Client: My target is the sensor-like histidine kinase SenX3 from Bifidobacterium, possibly just one domain of it.

Target sequence: MFADFNTMVEELGGIETMKNDFVSNVSHEIRNPLAAIKNYATMMRDMDMDKAQREECVRTIISASERLNALVTNTSNSTNSKARPSSPRPSTTT

Starting 65-residue minibinder: MSSSSLSPEEIIIILALSTIAAILYALYDILNSSDDSRVRNIARFIIRKLDSFEDALEELLRRRR

This is the structural model for those sequences.
């Protein structure tokens, strides 16, 4: 436990810089679809809407959510192998 | 939530996916609601989920700088 902590502190100098660049880039790209979702949800919260207007807002939020999902999924594939580090073999261990 | 082998990137991805799932369920509830008051409450829930996710992102960025 303490050994792992000390190792992490020593590694943070270099690795933290790389991770901060990645986190900053991902959070920036995520912010656009999040803002879209929040804007349309705010409209549904604050405005009087008929059924058609409500459905349009829902469809728009769904589209923004799909873009966010694609961003997150693509980033996961690019940044870290989405490979199965925890699946060394196809469940042959009883 | 266990933090074993979870990097900040993985935490962001998990939080984002959880937030998306909550939003999609809330949207389904909105489409099935005919009560404007309920729709407004569900919309507020969506906004709170987004704020929570944004707060988590900002916290991760602040700590790691």

How does the binder sit?

Consultant: Every structure and outcome here is computed, not measured. The binder's two helices lie along a helical face of the target. The first covers target Val72, Leu68 and Val58 with isoleucines and leucines. The second follows target Ile30, Leu34, Ile37 and Ala41, with salt bridges to target Lys38, Asp48 and Arg54. This design is our initial baseline.

Client: Take L24S+L31W+V39Q. Leu24 grazes target Ile62 and Ser65, Leu31 meets target Glu55 and Val58, and Val39 rests on target Arg54.

Consultant: The modelled interface deteriorates, so the baseline stands. Gln39 hydrogen-bonds to target Arg54 and the Met44 backbone, but Ser24 and Trp31 make no lasting contact. Lost leucine packing may outweigh the new bonds.

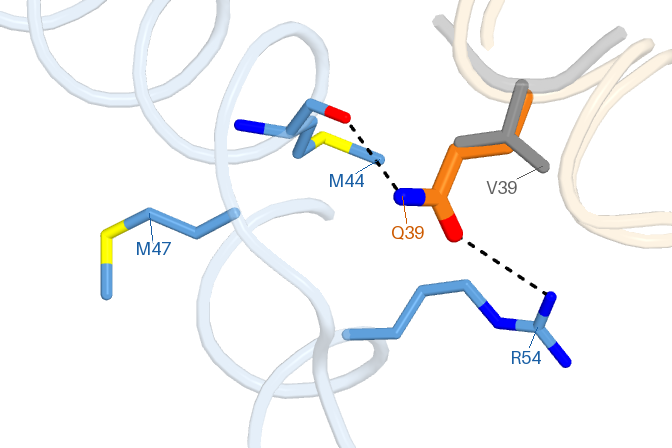
V39Q beside target Met44, Met47 and Arg54, with the old side chain gray, the new orange and the target blue. Here and below, any dashes link polar atoms that lie close in one sampled model; the description keeps to bonds found in a majority of the models.

Client: What about L24E+R64M+R65Y? Leu24 skims the target, Arg64 hydrogen-bonds to target Asn20, and Arg65 has no regular partner.

Consultant: This is expected to reduce affinity sharply, and no reliable placement emerges. A charge near hydrophobic target Ile62 could be costly, but there are no contacts to judge by.

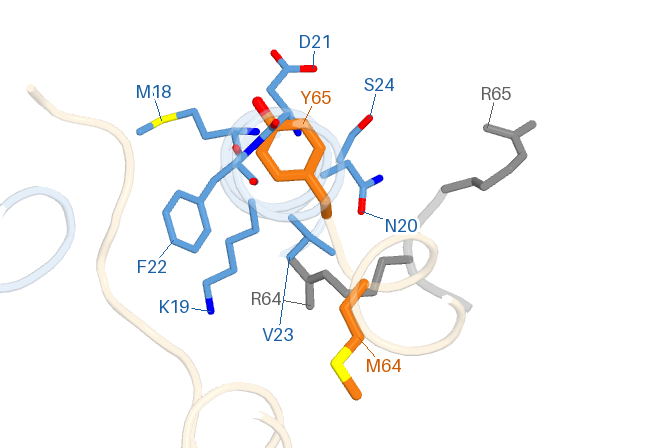
R64M+R65Y overlaid on the baseline pose, near target Asn20, Val23 and Ser24.

Client: And I13Q+S33Q+A43W? Ile13 touches target Val72, Ser33 has a backbone hydrogen bond with target Arg54, and Ala43 faces target Met44 and Arg45.

Consultant: The modelled interface deteriorates badly. Gln13 adds a hydrogen bond to target Ser76, while Gln33 loses the one to Arg54. Trp43 reaches target Val58 and Ile61, but binder Ile23 and Ile30 lose packing, suggesting that the large ring displaces its neighbours.

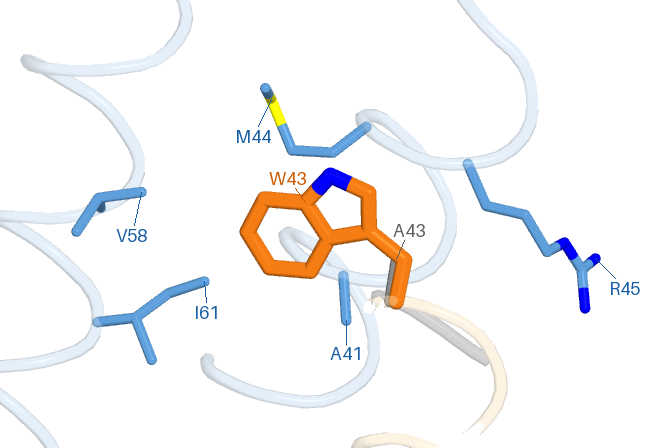
A43W among target Ala41, Met44, Arg45, Val58 and Ile61.

Client: How does L50V+E54A+L61E fare? Leu50 contacts target Ile37 and Lys38, Glu54 pairs with that lysine, and Leu61 covers target Val23 and Ser24.

Consultant: The modelled interface improves, and this variant becomes the baseline. Val50 sits against target Leu34 and Ile37, Ala54 gives up the salt bridge, and Glu61 meets target Ser27 and pairs with Arg31. That new charge pair plausibly helps, though no substitution is isolated.

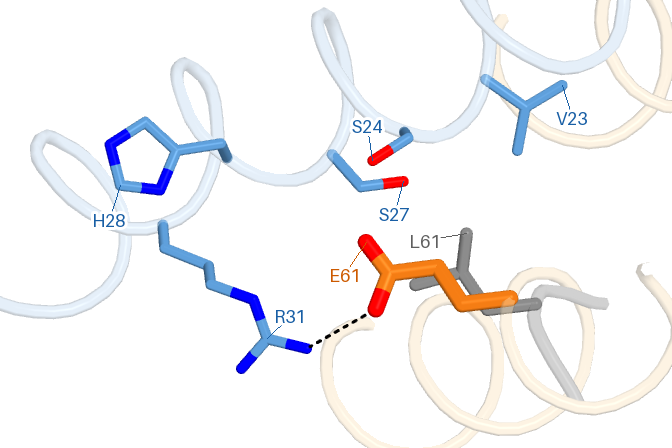
L61E near target Val23, Ser24, Ser27 and Arg31.

Client: Consider I30E+V39Y+A43V. Binder Ile30 lies on target Met44 and Arg54, Val39 on target Arg54, and Ala43 on target Met44 and Arg45.

Consultant: A large loss of affinity is predicted. Tyr39 adds contact with target Met44 and Val43 with target Ala41, but Glu30 leaves Met44, and binder Arg40 loses its salt bridge to target Asp48. Crowding and lost hydrophobic cover may both contribute.

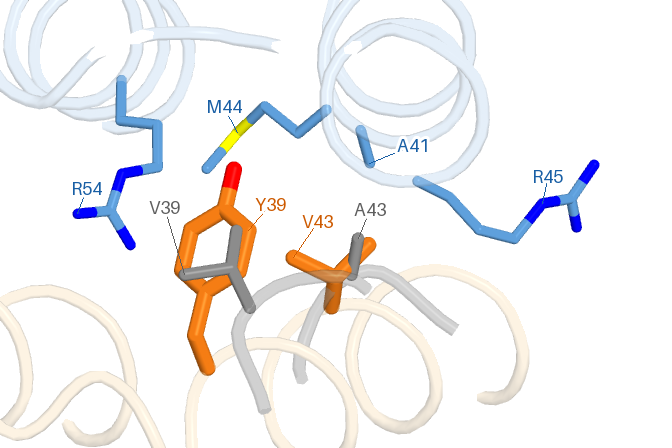
A43V+V39Y with target Ala41, Met44, Arg45 and Arg54.

Client: What of L17Y+L31E+R40K? Leu17 brushes target Asn69 and Leu31 touches target Val58. Arg40 bonds to the target backbone at Arg45 and Met47 and pairs with Asp48.

Consultant: The modelled interface deteriorates severely, leaving no trustworthy arrangement. Lysine may not reproduce arginine's spread of hydrogen bonds, and Glu31 might be repelled by target Glu55, but both ideas are conjecture.

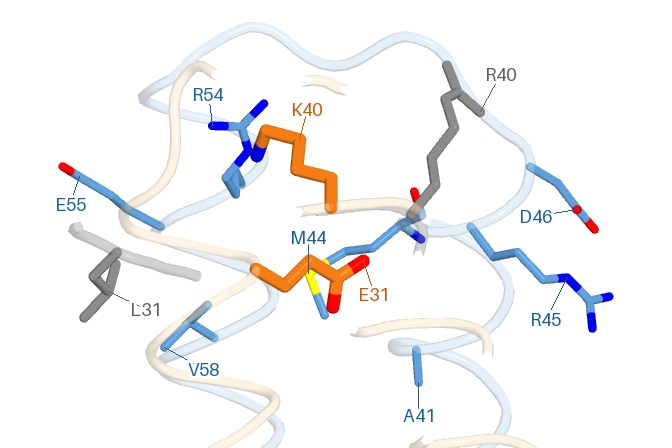
R40K+L31E superimposed on the baseline pose, near target Arg45, Asp46, Glu55 and Val58.

Client: And E9A+A43L+L57P? Glu9 touches target Phe22, Ala43 faces target Met44 and Arg45, and Leu57 meets target Ser27 and Ile30.

Consultant: Expected affinity falls steeply. Ala9 keeps its contact and Leu43 adds target Ala41, but binder Arg40 loses its hold on target Arg45 and Pro57 hardly reaches the target. Proline probably disturbs the helix, and enlarging Ala43 again accompanies lost contacts nearby.

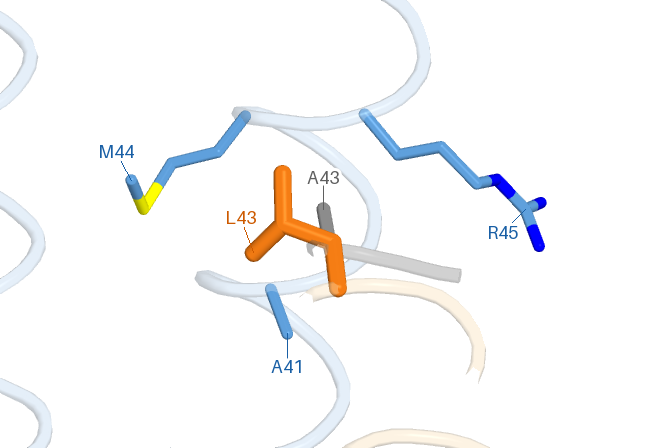
A43L against target Ala41, Met44 and Arg45.

Client: How about I20F+I23L+V50R? Ile20 lies against target Leu68 and Asn69, Ile23 against target Ile37, and Val50 against target Leu34 and Ile37.

Consultant: It is expected to reduce affinity. Leu23 keeps its partner, while Phe20 shifts from target Leu68 toward Ser65 and Glu66. Arg50 bonds to the backbone of target Leu34 but brings positive charge close to target Lys38, a likely penalty.

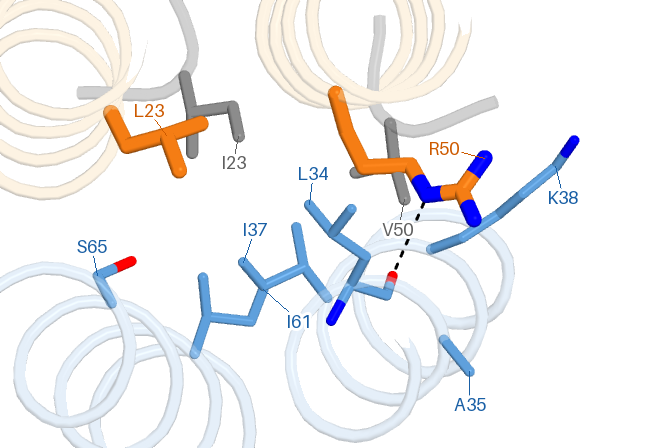
V50R+I23L near target Leu34, Ile37, Lys38 and Ile61.

Client: Take L24F+I47T+E61D. Leu24 is marginal, Ile47 spans target Lys38, Ala41, Thr42 and Arg45, and Glu61 pairs with target Arg31.

Consultant: Here the modelled interface deteriorates. Phe24 settles onto target Ile62 and Ser65, but Thr47 retains only Ala41, and Asp61 has no stable partner. Both of those replacements seem too small to do their predecessors' jobs.

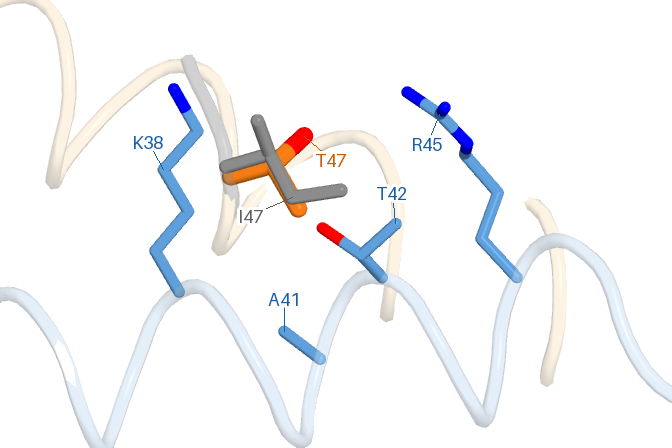
I47T with target Lys38, Ala41, Thr42 and Arg45.

Client: What happens with L27P+V39T+V50I? Leu27 contacts target Val58, Ile61 and Ile62, Val39 target Arg54, and Val50 target Leu34 and Ile37.

Consultant: Predicted affinity drops greatly. Thr39 gains target Met44 and Ile50 gains target Lys38, but Pro27 loses target Ile61. Binder Glu9 and Ile13, far along the same helix, also lose contacts, consistent with proline distorting it.

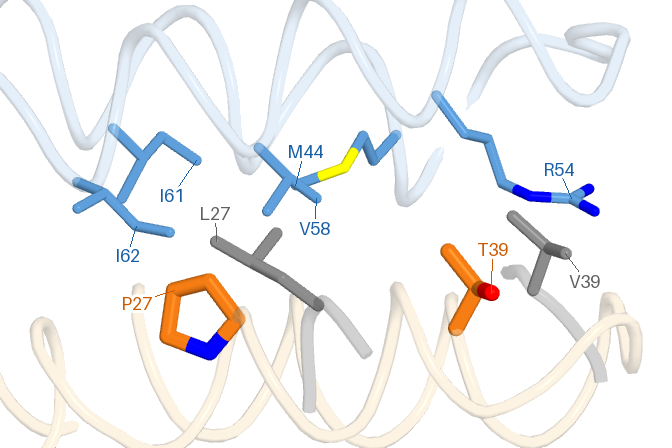
L27P+V39T beside target Met44, Arg54, Val58, Ile61 and Ile62.

Client: And I20T+V39I+L60I? Ile20 meets target Leu68 and Asn69, Val39 touches target Arg54, and Leu60 grazes target Val23.

Consultant: The modelled interface is about as good as before, and the baseline stays. Thr20 moves to target Ser65, while both isoleucines preserve the old contacts. Binder Leu24 gains packing against target Ile62, perhaps compensating.

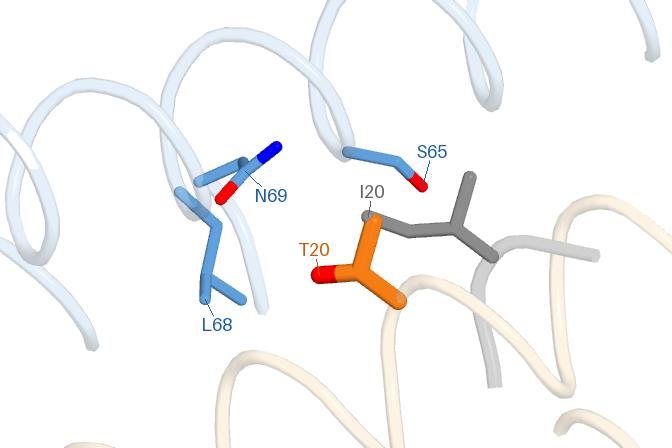
I20T near target Ser65, Leu68 and Asn69.

Client: Consider I12V+L24Q+R40H. Ile12 lightly touches the target around Val23, and Leu24 around Ile62. Arg40 engages target Arg45, Met47 and Asp48.

Consultant: Little change in affinity is expected, so nothing carries forward. Val12 stays peripheral and Gln24 makes no persistent contact. His40 still touches target Arg45 and hydrogen-bonds to Asp48 and the Met47 backbone, which may make up for the salt bridge.

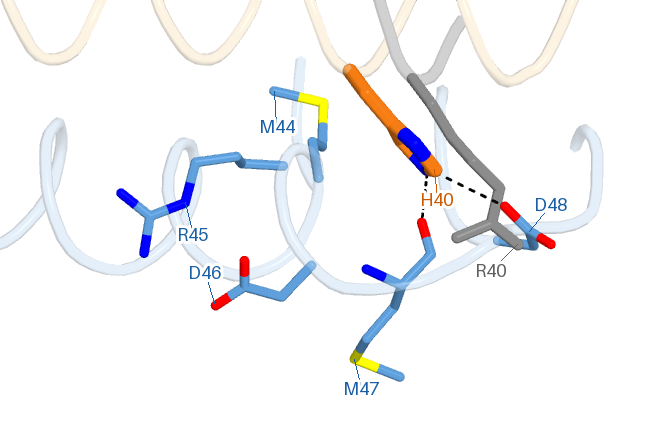
R40H beside target Arg45, Met47 and Asp48.

Client: What about R44E+E58T+R64V? Arg44 has no regular partner, Glu58 only brushes target Arg31, and Arg64 skims target Asn20.

Consultant: This variant is expected to enhance affinity and becomes the baseline. Glu44 forms a salt bridge with target Arg45, Thr58 hydrogen-bonds to target Arg31, and Val64 rests on target Val23. Each loosely engaged position finds a chemically suitable partner, so the benefit may be shared.

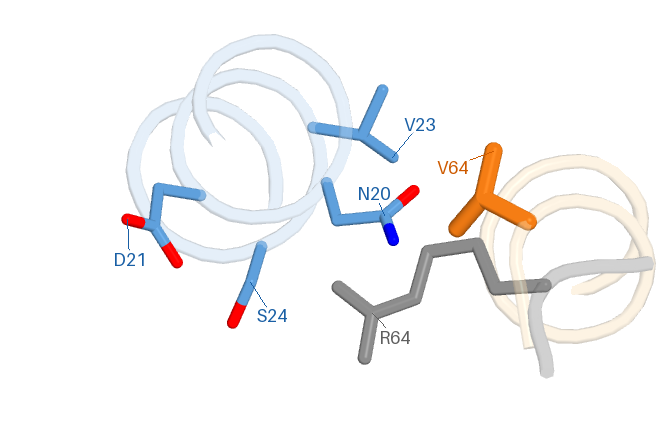
R64V near target Asn20, Val23 and Ser24.

Client: How does R40W+D51Q+T58W fare? Arg40 pairs with target Asp48, Asp51 pairs with target Lys38, and Thr58 bonds to target Arg31.

Consultant: The modelled interface deteriorates drastically, with no credible binding position. Removing charge pairs while adding bulky rings is a plausible cause, but the effects cannot be separated.

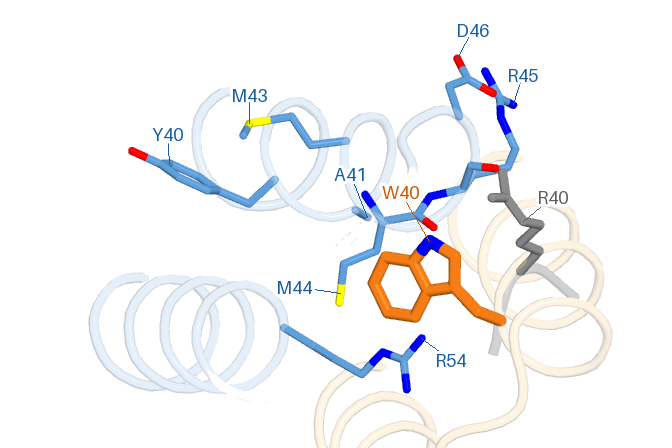
R40W overlaid on the baseline pose, near target Met44, Arg45 and Asp46.

Client: And P8M+E9S+L57Q? Pro8 touches target Val23, Glu9 target Phe22, and Leu57 target Ile30.

Consultant: Much weaker binding is predicted. Met8 loosens from target Val23, while Ser9 keeps its contact. Gln57 leaves target Ile30 to bond with the Ser27 backbone, and binder Phe53 loses target Leu68 as Thr58 loses its hydrogen bond. A polar side chain may unsettle this hydrophobic patch.

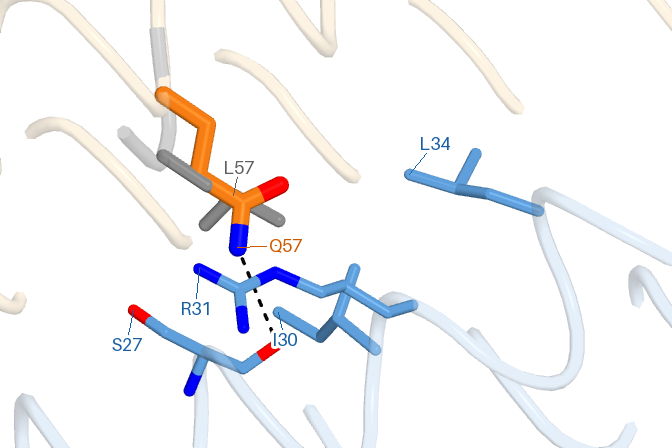
L57Q among target Ser27, Ile30, Arg31 and Leu34.

Client: Take I12T+F53V+L57Q. Ile12 meets target Val23, Phe53 spans target Ile30, Leu34 and Leu68, and Leu57 adjoins target Ile30.

Consultant: The modelled interface deteriorates. Thr12 disengages, and Val53 keeps only target Leu34. Gln57 touches target Ser27 and Ile30, but binder Thr58 again loses its bond to target Arg31. That recurrence casts suspicion on L57Q, though thinner hydrophobic packing could matter too.

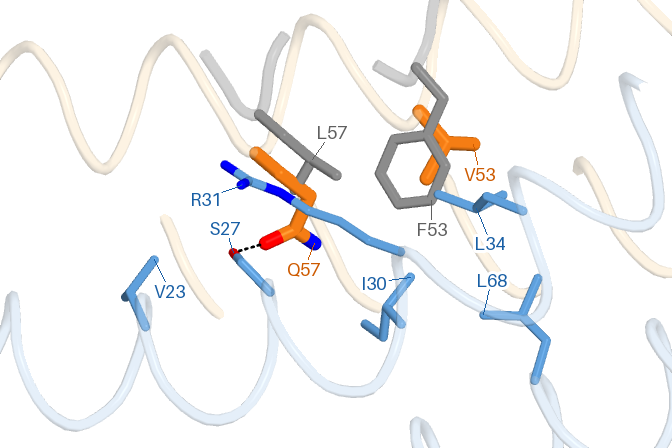
L57Q+F53V with target Ser27, Ile30, Leu34 and Leu68.

Client: What of I23V+A54E+V64S? Ile23 contacts target Ile37, Ala54 grazes target Arg31 and Leu34, and Val64 touches target Val23.

Consultant: Predicted affinity is essentially unchanged, and the baseline holds. Binder Val23 still reaches target Ile37, Glu54 does not recover its salt bridge, and Ser64 disengages. This suggests that Ala54 and Val64 contributed little to the earlier gains.

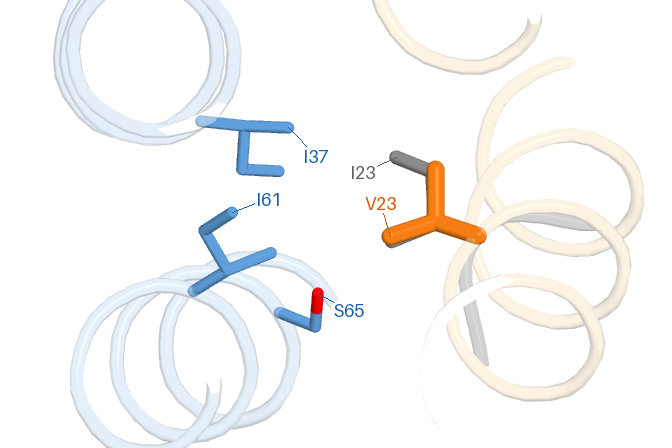
I23V near target Ile37, Ile61 and Ser65.

Client: How about I20Q+I47Q+E61D? Ile20 covers target Leu68 and Asn69, Ile47 the target patch around Ala41, and Glu61 bonds to target Ser27 and Arg31.

Consultant: This is expected to reduce affinity greatly, and the binder finds no dependable position. Contacts cannot explain it, but like L24F+I47T+E61D it makes position 47 polar and shortens Glu61.

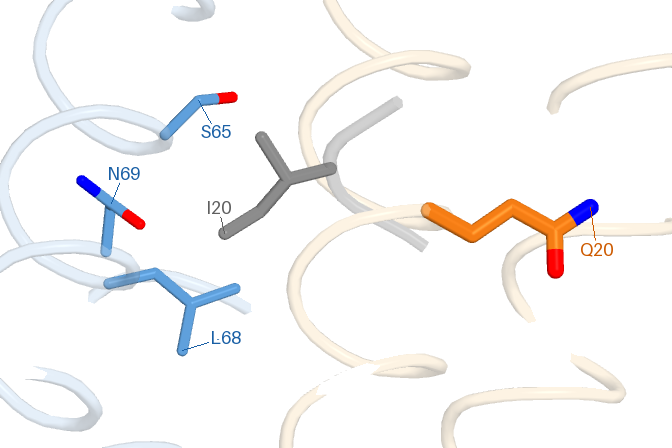
I20Q superimposed on the baseline pose, beside target Ser65, Leu68 and Asn69.

Client: And I46V+I47S+E61K? Ile46 touches target Ala41, Ile47 spans target Lys38, Ala41, Thr42 and Arg45, and Glu61 pairs with target Arg31.

Consultant: The modelled interface deteriorates heavily. Val46 keeps its contact, but Ser47 trades broad packing for a hydrogen bond to target Lys38. Lys61 turns to target Val23, perhaps repelled by Arg31, which also loses its bond with binder Thr58.

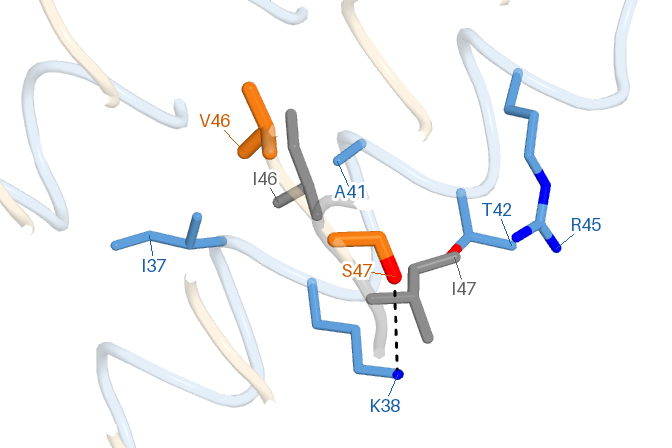
I47S+I46V near target Ile37, Lys38, Ala41, Thr42 and Arg45.

Client: Which design is best overall?

Consultant: The one combining L50V+E54A+L61E with R44E+E58T+R64V. Its modelled interface improves greatly on the start and is confidently predicted.

Final sequence: MSSSSLSPEEIIIILALSTIAAILYALYDILNSSDDSRVRNIAEFIIRKVDSFADALTELERRVR

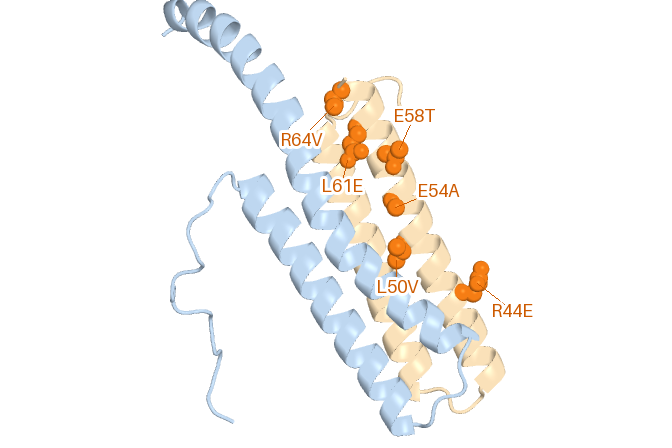
The final complex, with the target pale blue, the binder pale orange and the substituted side chains as orange spheres.

Client: So what does this target want from a binder?

Consultant: The predictions favor a hydrophobic strip with well-matched polar edges, although substitutions came in groups and individual roles are inferred. The strip uses binder Leu27 and Leu31 over target Val58, Ile30 against target Met44, and Ile47 beside target Ala41. Val50, Phe53 and Leu57 cover the patch formed by target Ile30, Leu34 and Ile37. Position 43 appears to need a side chain as small as alanine.

At the edges, they favor acids facing the target's basic residues: Asp36 with Arg54, Glu44 with Arg45, Asp51 with Lys38, and Glu61 with Arg31, joined there by Thr58. Binder position 40 suits a hydrogen-bond donor, arginine or histidine, for target Asp48 and the nearby backbone. Positions 12, 23, 54 and 64 tolerate some change.

The predictions argue against prolines within the helices, bulk at 43, polar residues at 30, 47 or 57, a shortened acid at 61, and positive charge facing target Lys38 or Arg31.